Engineer: The target is a bacterial DUF1844 domain-containing protein: MAEETPKQQAQATVYELILYAFNLLTGYAWQAMGYVVNPATGKTEVNLEEAKIAIDCADFLAGKLGDHVEPEVRKEVERVLRDLKLNYVSRSAEASKEA

The starting nanobody, numbered sequentially, is: QVQLQESGGGLVAAGGSLRLSCAASGNLYKFLALGWYRQAPGKERELVASIGVLGSTNYADSVKGRFTISRDNAKNTVYLAMASLKPEDTAVYYCAAMTLLTPESARGGSGEYQYWGQGTQVTVSS

The predicted pose of the binder on its target:
């Protein structure tokens, strides 16, 4: 419900919460694919199983945005998600060769 | 690479008003949130106000009813309108931006805000 009271503070909609959750999961996915250090340890650790879970969940969340966000926001989300998926395929292929 | 530039700070008498501006080098829709932080001498940096990409706002209790954050997407600029200023509002005010995380933008860690301006001084005289 839009506000009928004086506008001191506009509360986040579920779509903003989805964007924040998307960002948490994609940030972790980059870390779990080895592109970003784990801030708790300062080391790069690879966990492709967890990266896939994070990407799948982020993909599901992105699918809920639709026209509830501006096209520019949607394009940026889709770009990050596409990059995650491409990198996951590449990293997964390299791990298969080592195994 | 994102650049944020604050302007509009200065000296103002108590009870007065100022409007801070933060010009971004790119389209504001690339940020999930933009915010104003402040740091007074000897104190930790604190959130003053934030505005989300879909229009949500959040304010520190100490500024509610006195400060208003807004954004102008056509000008790629975020504003902080400050009214009823108090000596306690004296601080350096920083603009900050939260972006979608990529290896590039996450280079400084996984903190909430990845980009920061250099700050603008606000001084409120008694």
């Amino acid at each position: 419900m839009a506000e009928e009271t004086p506008k001191q503070q506009a509360q986040a909609t579920v779509y903003e919460l989805i964007l924040y959750a998307f960002n948490l999961l994609t940030g972790y996915a980059w870390q779990a694919m080895g592109y970003v250090v784990n801030p708790a340890t300062g080391k790069t650790e690879v966990n492709l199983e967890e990266a896939k879970i994070a990407i799948d969940c982020a993909d599901f969340l992105a699918g809920k945005l639709g026209d509830h966000v501006e096209p520019e926001v949607r394009k940026e989300v889709e770009r990050v998600l596409r990059d995650l998926k491409l990198n996951y395929v590449s990293r997964s292929a390299e791990a298969s060769k080592e195994a | 690479q994102v650049q944020l530039q604050e302007s509009g700070g200065g000296l103002v008498a108590a009870g007065g008003s100022l409007r801070l501006s933060c010009a971004a080098s790119g389209n504001l829709y690339k940020f999930l949130a933009l915010g104003w932080y402040r740091q007074a001498p000897g104190k930790e940096r604190e959130l003053v106000a934030s505005i989300g990409v879909l229009g949500s706002t959040n304010y520190a209790d100490s500024v509610k009813g006195r400060f208003t954050i807004s954004r102008d997407n056509a000008k790629n600029t975020v504003y902080l309108a400050m009214a009823s200023l108090k000596p306690e509002d004296t601080a350096v005010y920083y603009c900050a931006a939260m972006t979608l995380l990529t290896p590039e933008s996450a280079r400084g860690g996984s903190g909430e805000y990845q980009y920061w301006g250099q700050g603008t001084q606000v001084t409120v005289s008694s």

Analyst: All structures and binding effects here are computed, so they would need confirming by experiment.

Engineer: The first trial is T99A. In the binder's CDR3, Thr99 hydrogen-bonds through its backbone to target Asn23. Is the binder predicted to bind better with this replacement?

Analyst: Yes, better, and T99A enters the baseline. Ala99 keeps that bond, suggesting the threonine side chain is dispensable. Binder Tyr29 gains a hydrogen bond to target Glu70, while Gly55 and Ser56 lose backbone bonds to target Glu16. These shifts don't clearly explain the gain.

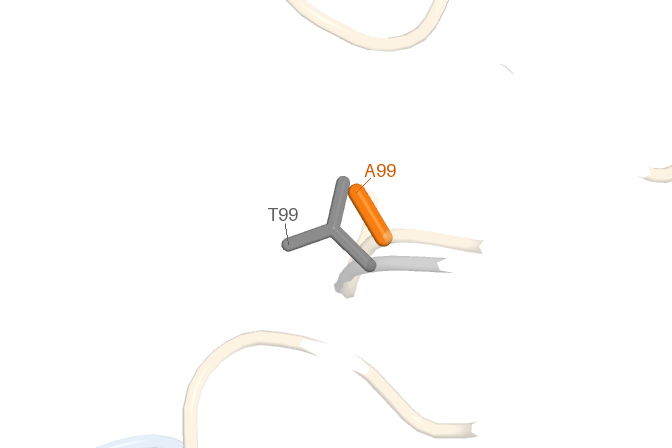
T99A, with the old side chain gray and the new orange; target residues, blue in close-ups, are too distant to appear here. Only one of the repeated predictions is pictured each time, with dashes for its possible hydrogen bonds; the description keeps to bonds found in a majority of the models.

Engineer: Binder Arg107 hydrogen-bonds to the backbone of target Tyr35. Is R107K something I'd regret ordering, binding-wise?

Analyst: Not really; predicted binding is about unchanged, and the baseline stays. Lys107 has no steady target contact, so that bond seems to contribute little.

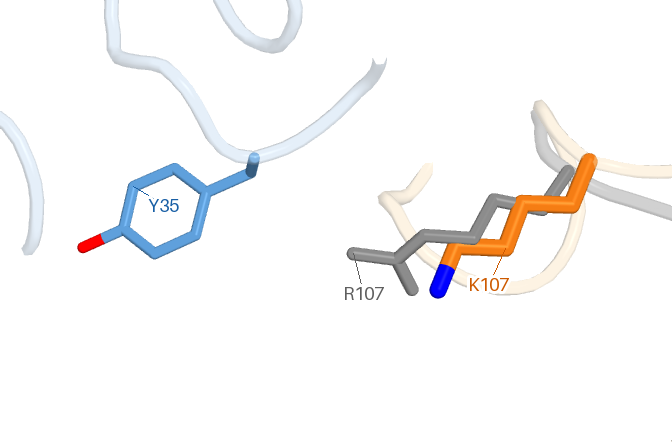
R107K beside target Tyr35.

Engineer: Binder Pro103 rests against target Trp30 and Tyr35. What is the impact of P103R on binding strength?

Analyst: Predicted strength increases, and P103R is carried forward. Arg103 lies against both rings, which may suit its long, positively charged side chain. Binder Ala106 shifts from target Val36 to Trp30, while Leu101 loses contact with target Gly27 and Arg107 loses its bond.

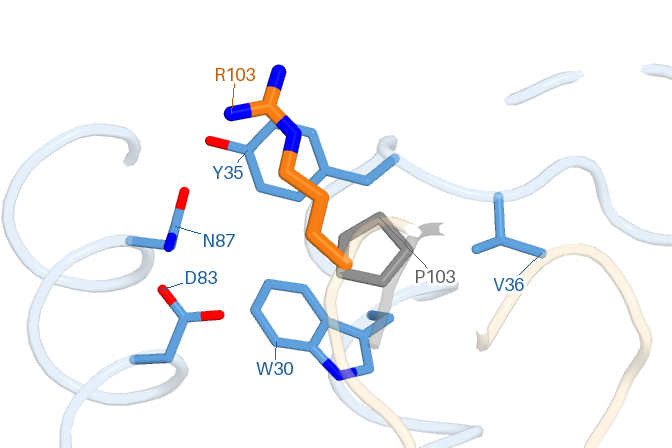
P103R with target Trp30, Tyr35, Val36, Asp83 and Asn87.

Engineer: Binder Leu100 contacts target Phe22 and Glu76. Its neighbor Leu101 touches target Asn23 and makes backbone hydrogen bonds to Asn23 and Trp30. Does it bind better with L100G and L101I?

Analyst: No, the prediction is far worse, with no reliable bound arrangement. Glycine may cost packing and loosen the loop, and isoleucine branches closer to the backbone, but this trial cannot separate their effects.

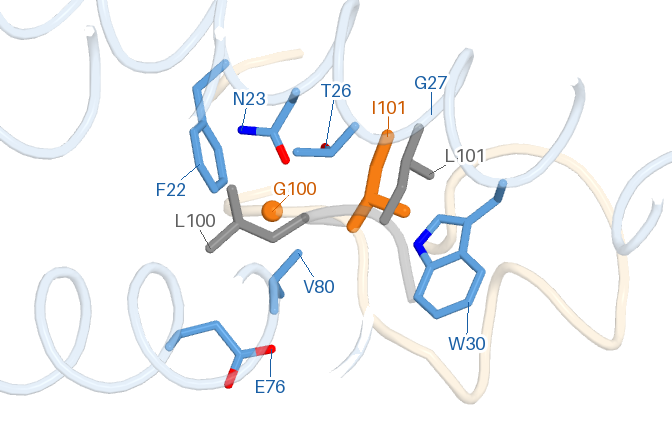
L100G and L101I with target residues including Phe22, Asn23, Trp30 and Glu76.

Engineer: Binder Thr102 only grazes target Trp30, Arg79 and Val80. Would I regret ordering T102V?

Analyst: Probably; modelled binding gets much worse. Val102 packs against target Thr26, Gly27 and Trp30, so added contact is no guarantee of improvement. Valine swaps threonine's hydroxyl for a methyl, and losing that polarity may seat the loop less favorably.

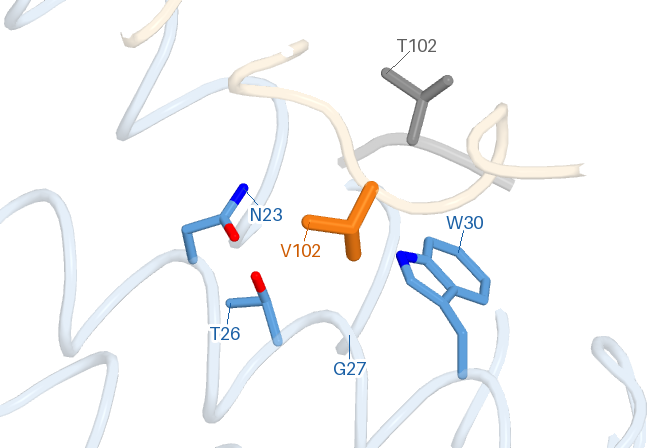
T102V, with the old binder laid onto the new pose, near target Asn23, Thr26, Gly27 and Trp30.

Engineer: Binder Leu101 still touches target Asn23, with backbone bonds to Asn23 and Trp30. How does L101Q affect binding strength?

Analyst: Computed strength is essentially unaffected, so leucine stays. Gln101 keeps both bonds, adds one to the backbone of target Asn23 and contacts Gly27. The binder's backbone probably matters more here than a hydrophobic side chain.

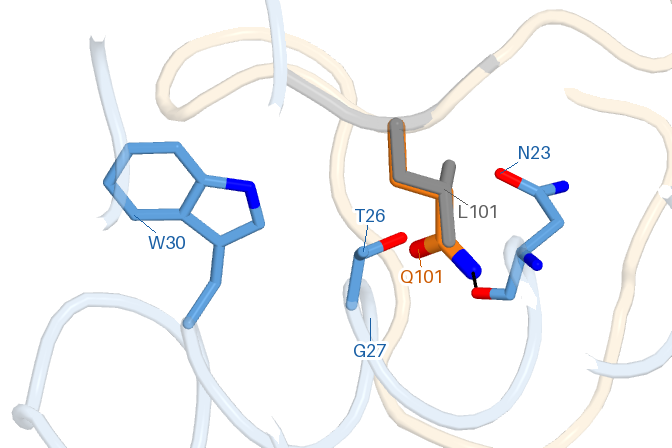
L101Q with target Asn23, Thr26, Gly27 and Trp30.

Engineer: In CDR1, binder Lys30 lies against target Glu76, while Leu101 holds target Asn23 and Trp30. Is binding better with K30R and L101I together?

Analyst: No, it is predicted to be worse. Arg30 only brushes Glu76, and binder Tyr29 loses its bond to target Glu70. Yet Ile101 keeps its backbone bonds and adds packing against target Gly27 and Trp30, and CDR2 gains backbone bonds to target Glu16. The contacts don't settle which replacement hurts.

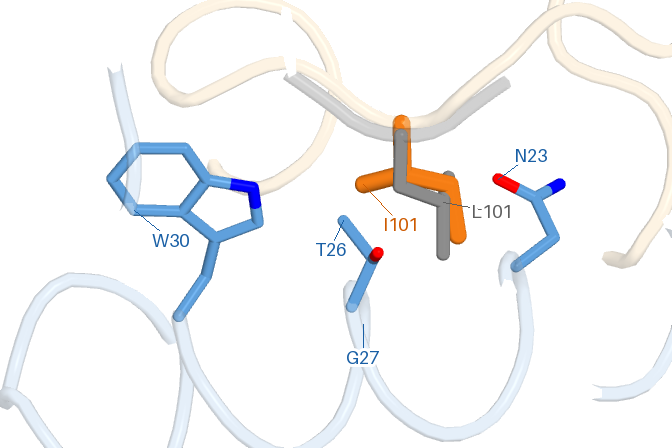
L101I with target Asn23, Thr26, Gly27 and Trp30.

Engineer: Binder Leu32 sits against target Leu19, Tyr20 and Asn23, and Ala106 against target Trp30. Would I regret L32W with A106L?

Analyst: Probably; predicted binding gets far worse, and no dependable pose emerges. Both replacements add bulk where the surfaces already meet, so crowding at either is plausible.

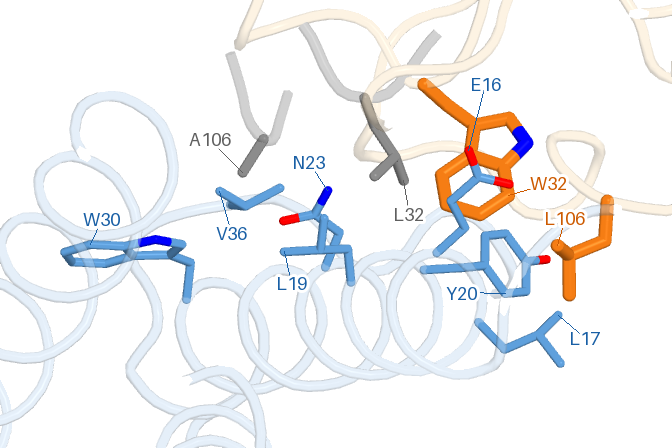
L32W and A106L with target residues including Leu19, Tyr20, Asn23 and Trp30.

Engineer: Binder Arg103 lies along target Trp30 and Tyr35. What does R103K do to binding strength?

Analyst: It is predicted to stay level, so arginine remains. Lys103 contacts both rings and hydrogen-bonds to target Asn87. Either long, positive side chain appears to serve.

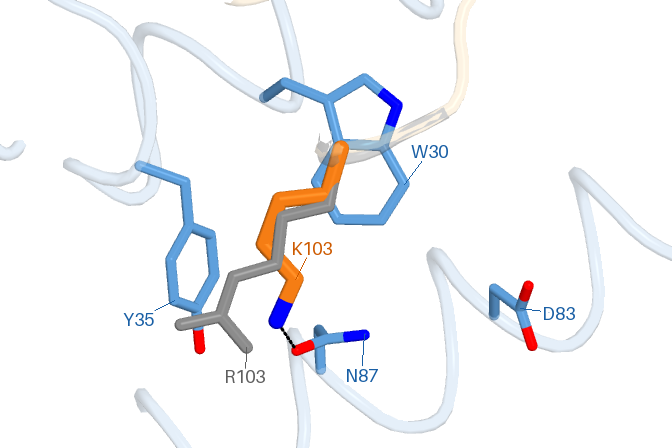
R103K with target Trp30, Tyr35, Asp83 and Asn87.

Engineer: Binder Ala33 hardly reaches target Tyr20, and Val53 in CDR2 skims target Glu16, Leu19 and Val73. Does it bind better with A33E and V53L?

Analyst: Yes, better in the prediction, and both join the baseline. Glu33 hydrogen-bonds to Tyr20, Leu53 packs against Val73, and the backbones of binder Leu53, Leu54 and Ser56 gain bonds to Glu16. Binder Met98 loses packing with target Tyr20, as does Leu100 with target Phe22 and Glu76. The longer side chains may bridge gaps, though neither can be credited alone.

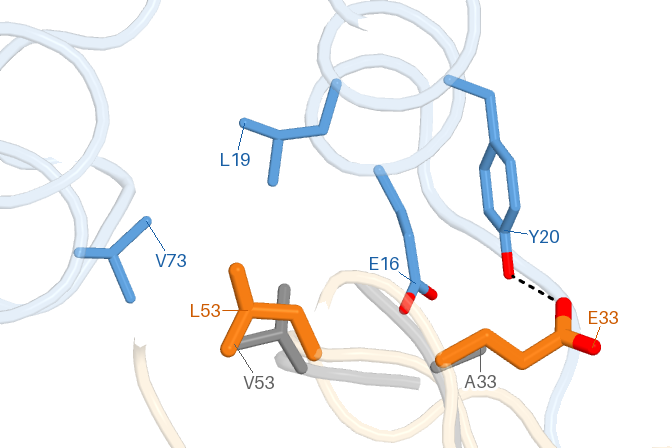
A33E and V53L with target Glu16, Leu19, Tyr20 and Val73.

Engineer: Binder Lys30 contacts target Glu76, close to the similarly charged Arg79. Would I regret ordering K30R alone?

Analyst: Not really; expected binding is unchanged, and lysine stays. Arg30 keeps both the contact and the positive neighbor. This points toward L101I as the problem in their earlier pairing, although the baseline differs.

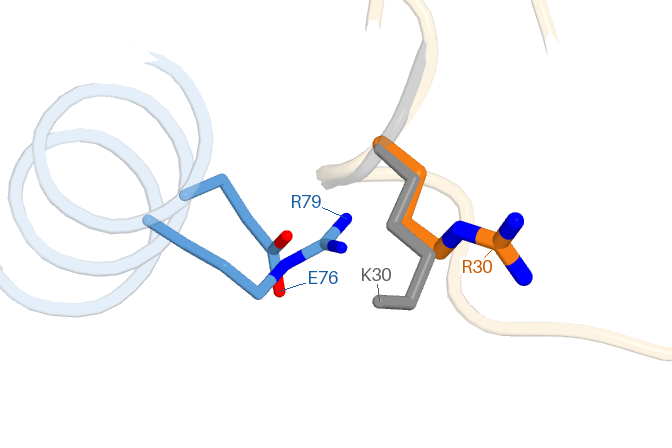
K30R with target Glu76 and Arg79.

Engineer: Binder Thr102 now lightly touches target Trp30 and Asp83. What is the impact of T102S?

Analyst: Predicted strength is unaffected, and the baseline holds. Ser102 just grazes Trp30. Since serine is tolerated and valine is not, the hydroxyl seems more important than the methyl.

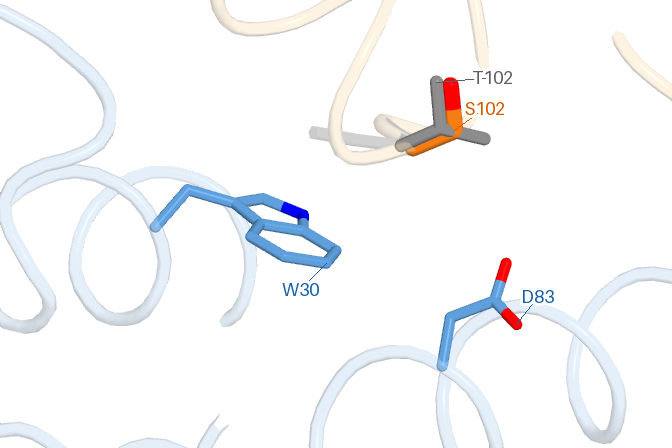
T102S with target Trp30 and Asp83.

Engineer: Binder Asn58 makes marginal contact with target Gln9. Does N58D bind better?

Analyst: No, about the same by prediction, so it isn't kept. Asp58 hydrogen-bonds to Gln9, but a bond to this target loop may do little more than replace bonds to water.

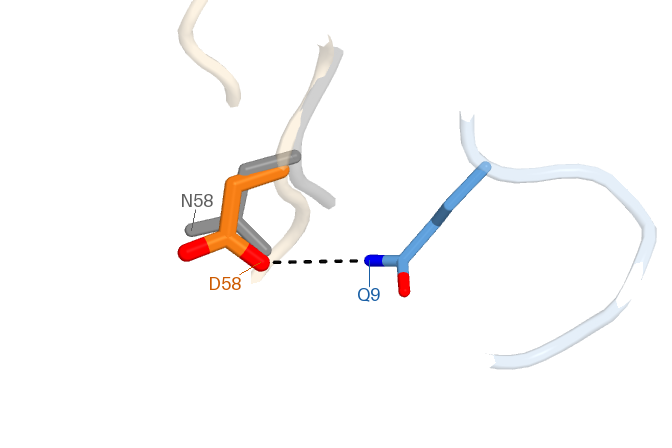
N58D beside target Gln9.

Engineer: Binder Leu100 now only skims target Asn23, Glu76 and Val80, and Thr102 skims target Trp30 and Asp83. Would I regret L100S with T102L?

Analyst: Probably; computed binding gets far worse, without a trustworthy pose. Losing leucine at 100 or the hydroxyl at 102 could each disturb CDR3, consistent with earlier trials. Light contact doesn't necessarily make a position free to change.

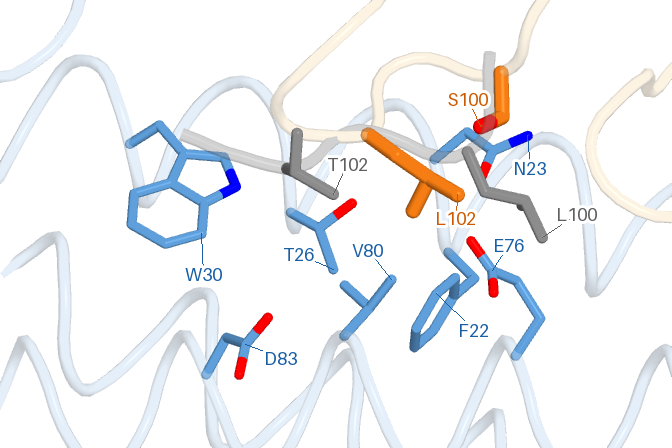
L100S and T102L with target residues including Asn23, Trp30, Glu76, Val80 and Asp83.

Engineer: Binder Gly52 lightly touches target Glu16 and Tyr20, and Gly55 grazes target Ala10 and Glu16. How do G52D and G55S affect binding strength?

Analyst: Predicted strength decreases sharply, and the binder cannot be placed reliably. Aspartate may be repelled by Glu16, or either side chain may disrupt a loop shape that depends on glycine.

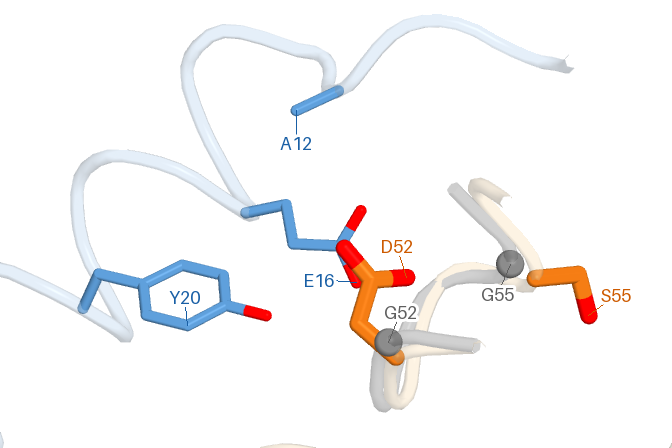
G52D and G55S, with the variant laid onto the earlier design's pose, near target Ala12, Glu16 and Tyr20.

Engineer: Binder Leu32 still meets target Leu19, Tyr20 and Asn23, with Gly55 near target Ala10 and Glu16. Is binding better with L32F and G55A?

Analyst: No, it is modelled as far worse. Phe32 keeps the same partners, and Ala55 has no stable contact. Despite some new contacts elsewhere, binder Glu33 loses its bond to target Tyr20, and Leu53 and Leu54 lose their backbone bonds to target Glu16. Extra bulk at either position may displace these polar pairs.

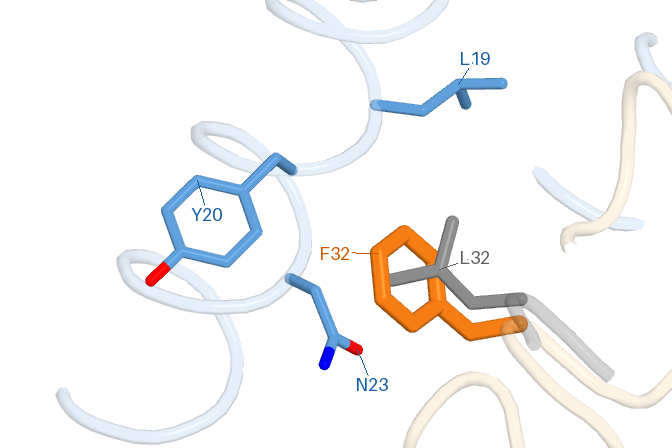
L32F with target Leu19, Tyr20 and Asn23.

Engineer: Which design is best overall?

Analyst: The baseline carrying T99A, P103R, A33E and V53L has a confidently modelled interface and is predicted to bind far better than the start: QVQLQESGGGLVAAGGSLRLSCAASGNLYKFLELGWYRQAPGKERELVASIGLLGSTNYADSVKGRFTISRDNAKNTVYLAMASLKPEDTAVYYCAAMALLTRESARGGSGEYQYWGQGTQVTVSS

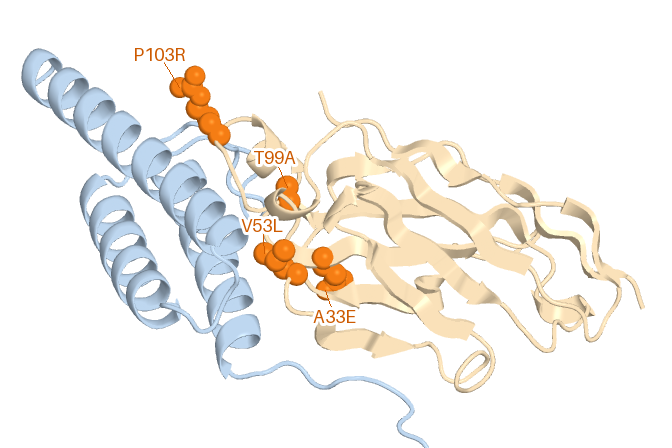
The final complex, with the target pale blue, the binder pale orange and side chains that differ from the start as orange spheres.

Engineer: What does this target want from a binder?

Analyst: In CDR1, the predictions favor Tyr29 against target Glu70, Glu72 and Val73, and a leucine-sized residue at 32 against target Leu19, Tyr20 and Asn23. They favor, as a pair, a hydrogen-bond acceptor at binder 33 for target Tyr20 and leucine at 53 for target Val73. CDR2 holds target Glu16 through its backbone and Ser56, with binder Leu54 supplying hydrophobic packing.

In CDR3, they favor alanine at 99, backbone bonds from 101 to target Asn23 and Trp30, a small hydroxyl-bearing residue at 102, and a long positive side chain at 103 against target Trp30 and Tyr35.

They disfavor a hydrophobic residue at binder 102. On the less certain evidence of paired replacements, they also argue against aromatics at 32, more bulk at 106, isoleucine at 101, shrinking Leu100, and adding side chains at Gly52 or Gly55.